Mutating a minibinder against a DUF3471 domain-containing protein

The target is a DUF3471 domain-containing protein from Rhodocytophaga.

Target sequence: MYFPFILILLLTSSFTTSTPTNSFSGLHFFNVADVKEYEGIYSFQEDSPVRKYTITSKDNDLYGEADSYGANKLVKQAEADTFVSTSTYGSTIIFTRDGSTKKVTGLRLIIQGNTLQASRDK

Starting binder sequence: MSVEEQIAEILKKLSPKEQEIFKRIVKKYPDEDFQEILVELFKKNKISVKEVEYLEKLLDKKPPTEAKKVLNLIHMIAN

Predicted starting complex, target first:
Amino acid sequence: MYFPFILILLLTSSFTTSTPTNSFSGLHFFNVADVKEYEGIYSFQEDSPVRKYTITSKDNDLYGEADSYGANKLVKQAEADTFVSTSTYGSTIIFTRDGSTKKVTGLRLIIQGNTLQASRDK
Amino acid sequence: MSVEEQIAEILKKLSPKEQEIFKRIVKKYPDEDFQEILVELFKKNKISVKEVEYLEKLLDKKPPTEAKKVLNLIHMIAN
């Protein structure tokens, strides 16, 4: 398990706890144990070239499906809430959150310099 | 096979009402690249005639060059 290796990356770090570090927070991005918070149906704005985006999960992987075009795996990136689709042309999916509740409330789909905004249905 | 021949093959499989819808968008957008993308999406079952109607409404007020860009965007998102 690499998890002790953050602490272990400081293998030398039989250190007393100094201050907690933001680095610890960063490592949780690489191994998010529960991607279920992103699951749901997201609706694009009226007049969008696509109407909805469906997020599902399986075995801690995320899958995204625009309309009924077929699901593609979403690969987590280093940036928070950011994924890249494995579809042929790719796309970047960035989930958005409510600033107060921190709940996922939407997503942006970015492809070929175009950004499409969707709001979470539930 | 030419895009015209592919359209003819698609039309043979459609009801009279569906043919009218498909013919209308093809007539409205005679650009061959546009039609090739539309045909590919239809042949791959990415869109149906119902989605063609939606697409026509979406594109209704766009110049032909913008309409092709929108269809190409849909193609990239769908694949």
């Amino acid at each position: 398990m690499y998890f002790p290796f953050i602490l272990i990356l400081l293998l030398t770090s039989s250190f007393t706890t100094s201050t907690p570090t933001n680095s610890f927070s960063g490592l949780h991005f690489f191994n998010v144990a529960d991607v279920k918070e992103y699951e749901g149906i997201y609706s694009f704005q009226e007049d969008s070239p696509v109407r909805k985006y469906t997020i599902t999960s399986k075995d801690n992987d995320l899958y995204g499906e625009a309309d009924s075009y077929g699901a593609n795996k979403l690969v987590k990136q280093a940036e928070a809430d950011t994924f890249v689709s494995t579809s042929t042309y790719g796309s970047t999916i960035i989930f958005t959150r409510d600033g107060s509740t921190k709940k996922v409330t939407g997503l942006r789909l970015i492809i070929q310099g175009n950004t499409l905004q969707a709001s979470r249905d539930k | 096979m030419s895009v015209e021949e592919q359209i003819a093959e698609i039309l043979k499989k459609l009801s009279p009402k569906e043919q009218e819808i498909f013919k209308r968008i093809v007539k409205k957008y005679p650009d061959e690249d546009f039609q090739e993308i539309l045909v590919e999406l239809f042949k791959k079952n990415k869109i149906s005639v119902k989605e063609v109607e939606y697409l026509e409404k979406l594109l209704d007020k766009k110049p032909p060059t913008e309409a092709k860009k929108v269809l190409n965007l849909i193609h990239m998102i769908a694949n």

All structures and effects on binding described here are computed predictions, not experimental measurements.

The first mutant combines K46E, M76K and A78P. In the starting binder, Lys46 hydrogen-bonds to the backbone of target Tyr69 and, like Ala78, packs against that residue, while Met76 lies against target Tyr89 and Gln112. Predicted engagement of the target wanes sharply. No reliable complex emerges, so the cause is uncertain, but proline may distort the binder's fifth helix. The starting design remains the parent sequence.

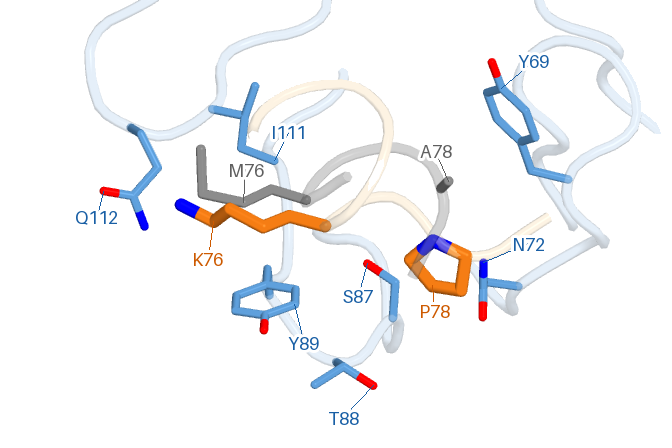
M76K and A78P laid onto the earlier pose near target Tyr69, Tyr89 and Gln112, with old side chains gray, new ones orange and target residues blue. Throughout, dashed lines are the polar contacts of just the one model drawn; some don't hold up in repeat predictions, and the text doesn't count them.

K46M and A78Y again replace two binder residues that rest on target Tyr69. Relative to the parent sequence, they are predicted to make a far poorer binder. The mutant cannot be placed on the target with confidence. One possibility is that a tyrosine ring does not fit where alanine's methyl group sat. Neither mutation is kept.

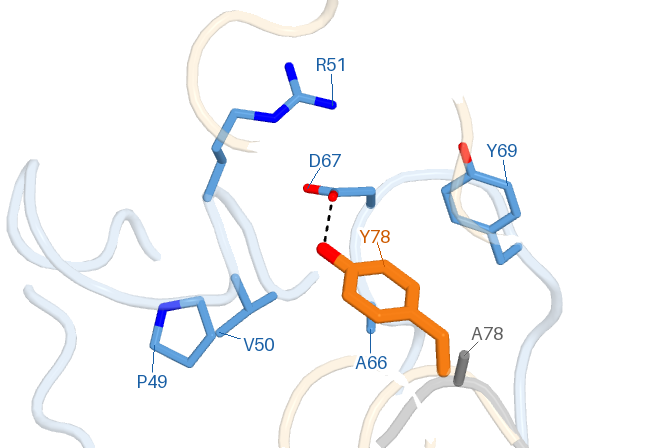
A78Y near target Val50, Ala66 and Tyr69.

I77Q and A78G alter neighbors in the fifth helix, where Ile77 touches target Val50, Leu109 and Ile111, and Ala78 touches target Tyr69. With this pair, modelled binding weakens greatly. No dependable pose is found, but glutamine plausibly suits the hydrophobic patch poorly, and glycine tends to loosen helices. The parent sequence stands.

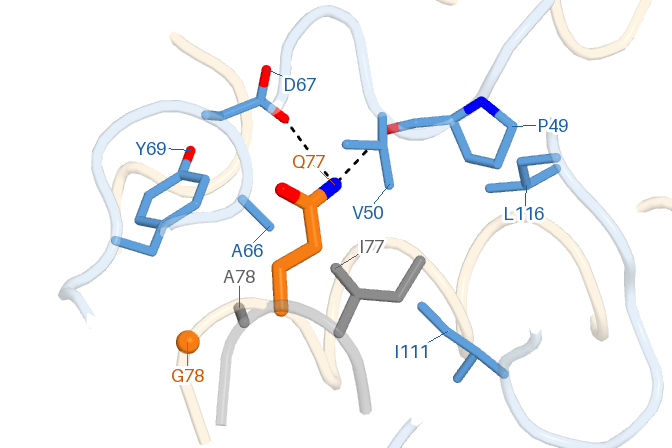
I77Q and A78G near target Val50, Tyr69 and Ile111.

E51D and L58Y lie in the fourth helix. Glu51 has no steady partner, while Leu58 rests on the target loop of Asp47, Ser48 and Pro49. This mutant is expected to bind more avidly than the parent sequence. Asp51 forms a salt bridge with target Arg51, despite the nearby negative charge of target Asp67, and Tyr58 covers the same loop as leucine did. Binder Lys62 also pairs with target Asp47. The shorter acid may position its charge better, and the ring may offer more surface. Both mutations enter the parent sequence.

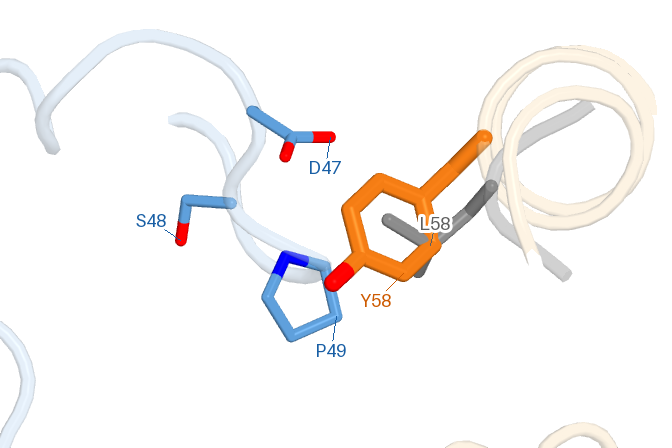
L58Y beside target Asp47, Ser48 and Pro49.

L73F, M76I and A78P return to the fifth helix. Leu73 touches target Asn114, Met76 meets target Tyr89, Ile111 and Gln112, and Ala78 meets target Tyr69. The mutant is predicted to lose much of its affinity and is dropped. Its placement is uncertain, as with the earlier proline mutant, so helix distortion is again a suspect, though the other mutations may contribute.

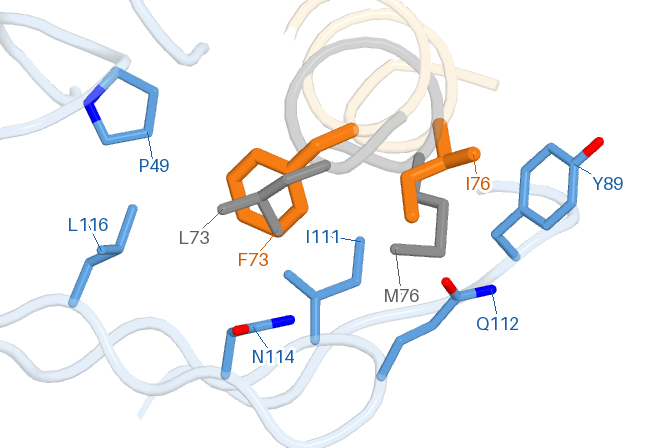
M76I and L73F near target Tyr89, Gln112 and Asn114.

Y58L, K62E and I77T come next. Tyr58 covers the target's Asp47 loop, Lys62 pairs with that aspartate, and Ile77 contacts target Tyr69, Leu109 and Ile111. Following these mutations, the modelled complex shows severely impaired binding. There is no trustworthy structure to inspect, but Glu62 could repel target Asp47, and threonine offers less hydrophobic surface than isoleucine. All are discarded.

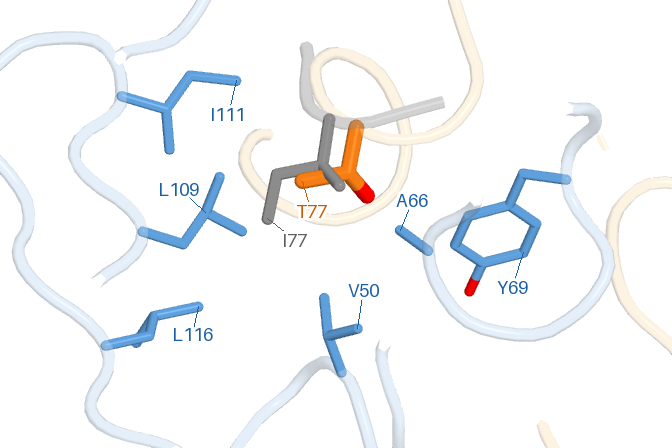
I77T near target Tyr69, Leu109 and Ile111.

In the mutant with K46N, I47V and K50D, the outgoing Lys46 hydrogen-bonds to the backbone of target Tyr69, Ile47 packs against that tyrosine, and Lys50 has no lasting contact. Computed engagement of the target intensifies. Val47 keeps the packing, while Asn46 and Asp50 only graze target Ser68 and Arg51, respectively. The benefit may be indirect, since binder Leu41 now reaches target Tyr69 and binder Asp51 bonds to the backbone of target Ser68. All three mutations are carried forward.

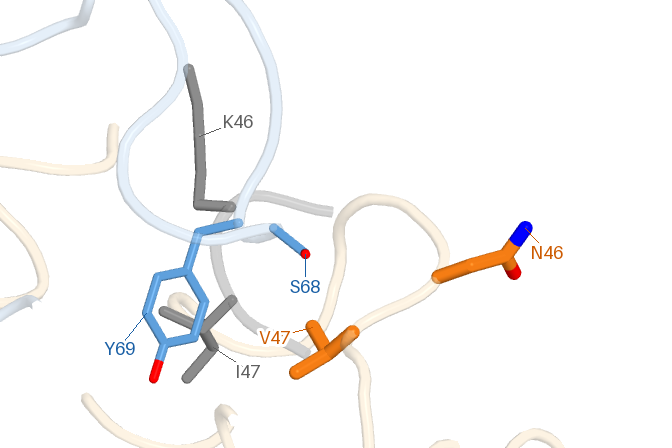
I47V and K46N near target Ser68 and Tyr69, with the old binder laid onto the new pose.

D50S, D51N and N79D redistribute the binder's acids. Asp50 brushes target Arg51, Asp51 pairs with it and hydrogen-bonds to target Ser68, and Asn79 shares a backbone hydrogen bond with target Thr88. The predicted result is a poorer binder than the parent sequence, which is retained. Ser50 hydrogen-bonds to the arginine and Asp79 holds the threonine, but Asn51 merely rests on target Tyr69. Losing the salt bridge and serine bonds probably outweighs the additions.

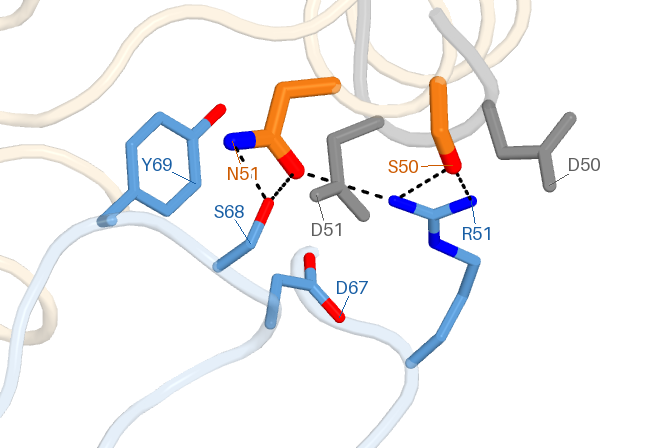
D51N and D50S near target Arg51, Ser68 and Tyr69.

D50N and Y58F are conservative changes. Asp50 only skims target Arg51, whereas Tyr58 in this parent sequence both covers the target's Asp47 loop and hydrogen-bonds to its backbone. With these mutations, predicted binding weakens. Phe58 preserves the packing but lacks the hydroxyl for that bond, and Asn50 still skims the arginine. Either the missing hydroxyl or the missing charge could be responsible, and neither mutation is kept.

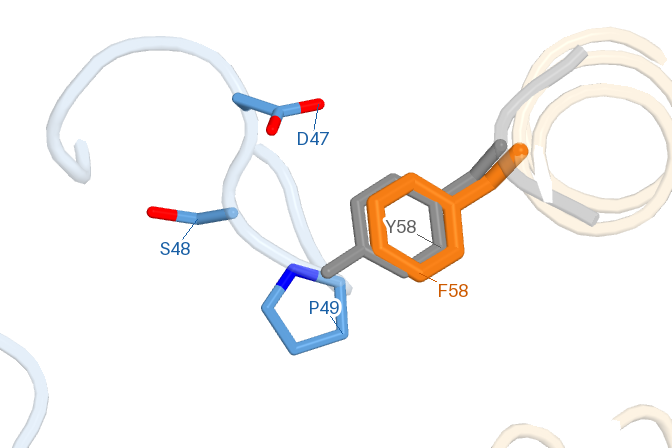
Y58F beside target Asp47, Ser48 and Pro49.

Y54N and Y58M replace two binder rings. Tyr54 packs against target Val50 and Arg51 and bonds to the backbone of target Ser48, next to the loop contacts of binder Tyr58. The mutant is expected to bind far less avidly than the parent sequence and is set aside. Asn54 finds the backbone of target Pro49 but leaves Val50, and Met58 touches only that proline. Broad aromatic surfaces appear to matter here.

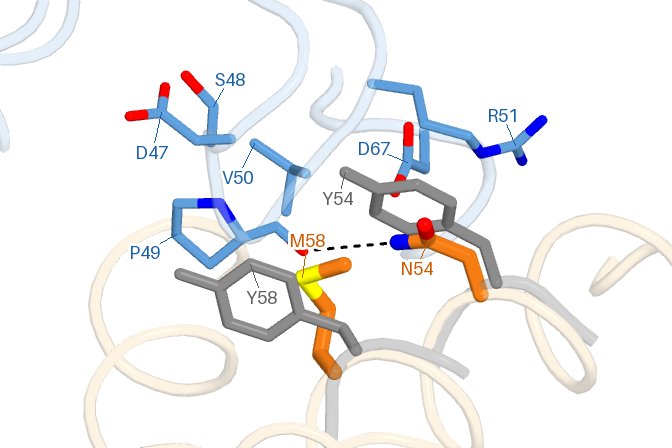
Y54N and Y58M near target Pro49, Val50 and Arg51.

I21V and Y54F change Ile21, which has no steady target contact, and Tyr54, with its contacts to target Ser48, Val50 and Arg51. This mutant is predicted to gain affinity and becomes the parent sequence. Phe54 gives up the hydrogen bond but retains the packing, and binder Asn45 gains a bond to target Glu65. The ring thus seems more important than the hydroxyl at position 54, although the gain cannot be assigned to either mutation alone.

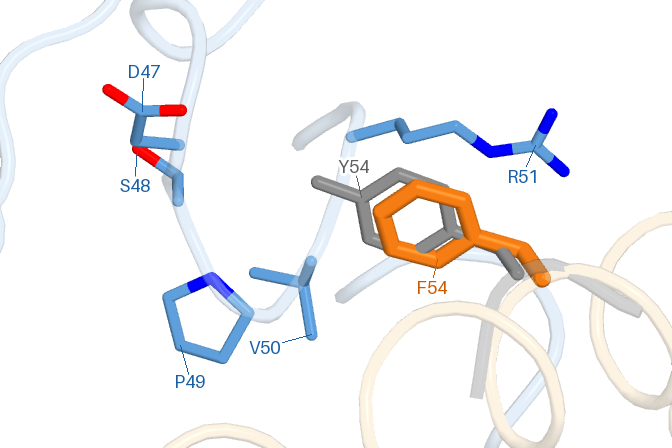
Y54F near target Ser48, Val50 and Arg51.

D51F and F54K affect two partners of target Arg51: Asp51 pairs with its charge and Phe54 lies against it. Following these mutations, the computed complex shows greatly impaired binding. Phe51 rests on target Tyr69 with no polar bonds, and Lys54 puts a positive charge beside the arginine. Exchanging attraction for repulsion is a likely cause. The parent sequence is unchanged.

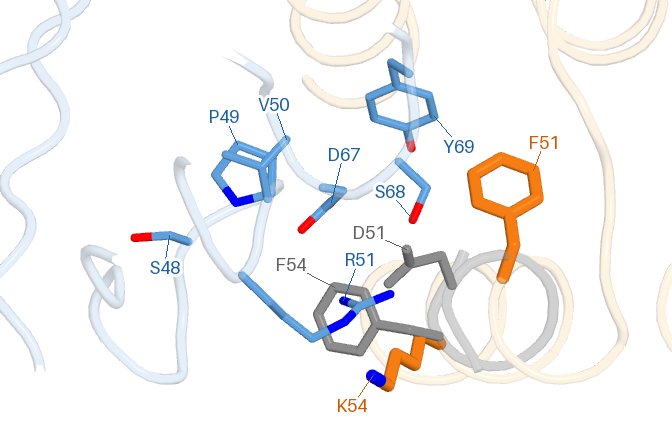
D51F and F54K near target Val50, Arg51 and Tyr69.

V47I, I77Y and A78E each enlarge a binder side chain. Val47 and Ala78 touch target Tyr69, and Ile77 touches target Leu109 and Leu116. Predicted engagement falls steeply, and the mutant is dropped. Ile47 and Glu78 keep their predecessors' contacts and Tyr77 reaches more of the target, yet binder Lys44 loses target Gly70, Ala71 and Asn72. The added bulk may shift the binder, so that more contact in one place costs contact elsewhere.

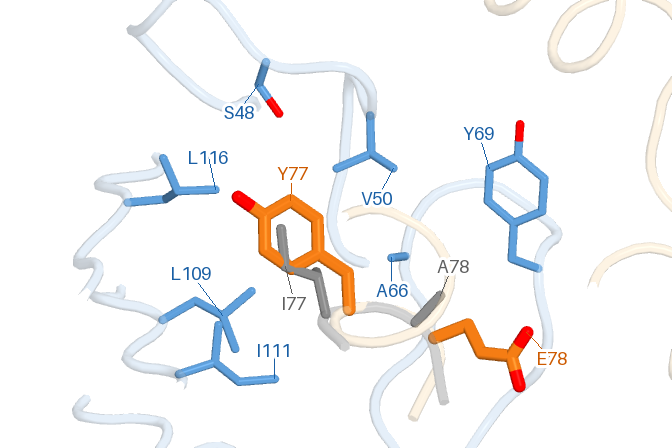
I77Y and A78E near target Tyr69, Leu109 and Leu116.

L41F, L73Q and M76H replace hydrophobic binder residues. Leu41 meets target Tyr69, Leu73 meets target Pro49 and Asn114, and Met76 meets target Tyr89 and Gln112. With this set, modelled binding weakens. Phe41 keeps its partner and His76 adds a hydrogen bond to target Gln112, but Gln73 loses target Asn114 and binder Lys44 again lets go. These losses may outweigh the new bond. None of the mutations is retained.

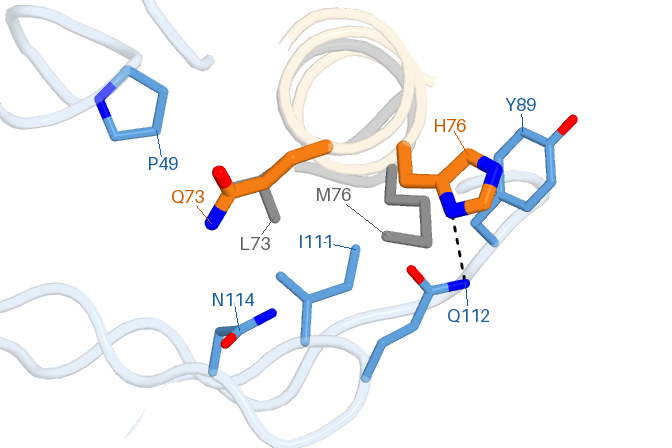
M76H and L73Q near target Tyr89, Gln112 and Asn114.

K44E and A78V follow. Lys44 lies on target Gly70 and hydrogen-bonds to target Ala71 and Asn72, while Ala78 touches target Tyr69 and bonds through its backbone to the same asparagine. The mutant is expected to bind less avidly than the parent sequence, which stays. Val78 keeps alanine's contacts, but Glu44 finds no steady partner, and binder Asn45 loses target Glu65, Ser68 and Gly70. Release of this binder loop is a plausible explanation.

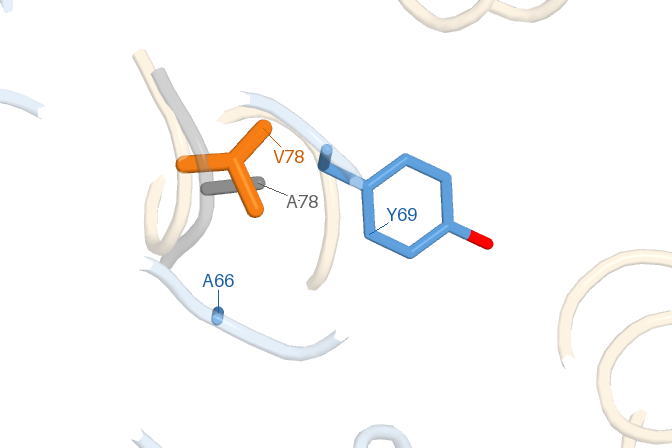
A78V near target Ala66 and Tyr69.

D51S, Y58M and N79Y alter Asp51, bonded to target Arg51 and Ser68, Tyr58, on the target's Asp47 loop, and Asn79, bonded to target Thr88. The mutant is predicted to suffer a large loss of affinity and is discarded. Tyr79 retains the backbone bond and Ser51 still reaches target Ser68, but the salt bridge is gone and Met58 touches only target Pro49. A weaker hold by the fourth helix probably contributes.

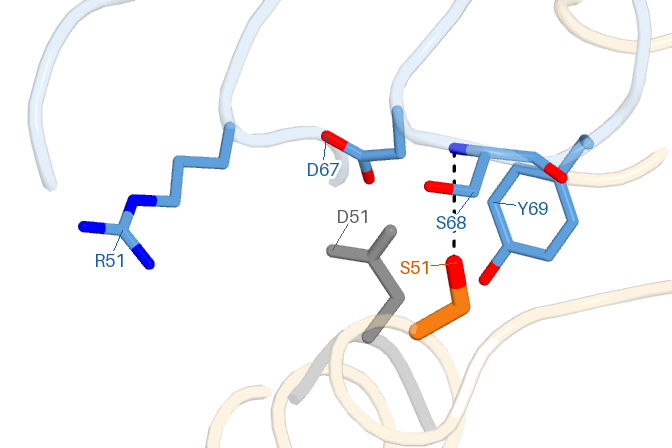
D51S near target Arg51, Asp67 and Ser68.

L41N and K44M replace Leu41, which packs against target Tyr69, and Lys44, which holds target Gly70, Ala71 and Asn72. Following these mutations, the modelled complex shows severely impaired binding. Neither new residue makes steady contact, and binder Asn45 trades its hydrogen bonds for packing against target Tyr69. Asparagine is probably too polar to stand in for leucine, and methionine cannot donate lysine's hydrogen bonds. Neither is adopted.

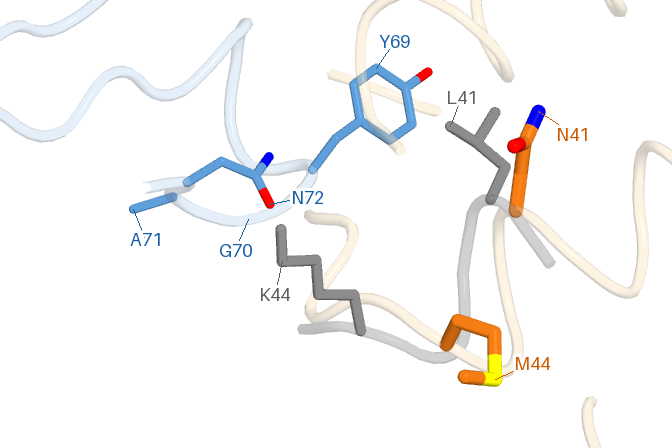
K44M and L41N near target Tyr69, Gly70, Ala71 and Asn72.

The best design overall carries I21V, K46N, I47V, K50D, E51D, Y54F and L58Y. Its interface is modelled with confidence, and it is predicted to bind far better than the starting binder.

Final binder sequence: MSVEEQIAEILKKLSPKEQEVFKRIVKKYPDEDFQEILVELFKKNNVSVDDVEFLEKYLDKKPPTEAKKVLNLIHMIAN

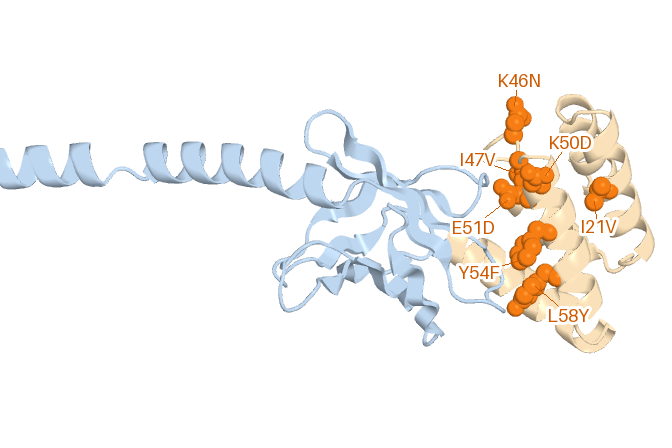
The whole final complex, with the target pale blue, the binder pale orange and side chains that differ from the start as orange spheres.

Against this target, the predictions favor aspartate at binder position 51 to engage target Arg51 and Ser68, phenylalanine at 54 against target Val50 and Arg51, and tyrosine at 58 to cover target Ser48 and Pro49 and bond to the backbone of target Asp47. Around target Tyr69, they favor the binder's nonpolar Leu41, Val47, Ile74 and small Ala78, with its Lys44 and Asn45 supplying hydrogen bonds nearby. In the fifth helix, they favor hydrophobic side chains of moderate size: Leu73 on target Pro49, Met76 on target Tyr89, and Ile77 on target Leu109 and Leu116.

The predictions disfavor mutants that remove the binder's acid at 51, its rings at 54 or 58, or its lysine at 44. The same holds for a positive charge at 54, a polar or bulky residue at 77, and every replacement tried for Ala78. Because the mutations always come in groups, each preference for a single position remains an inference.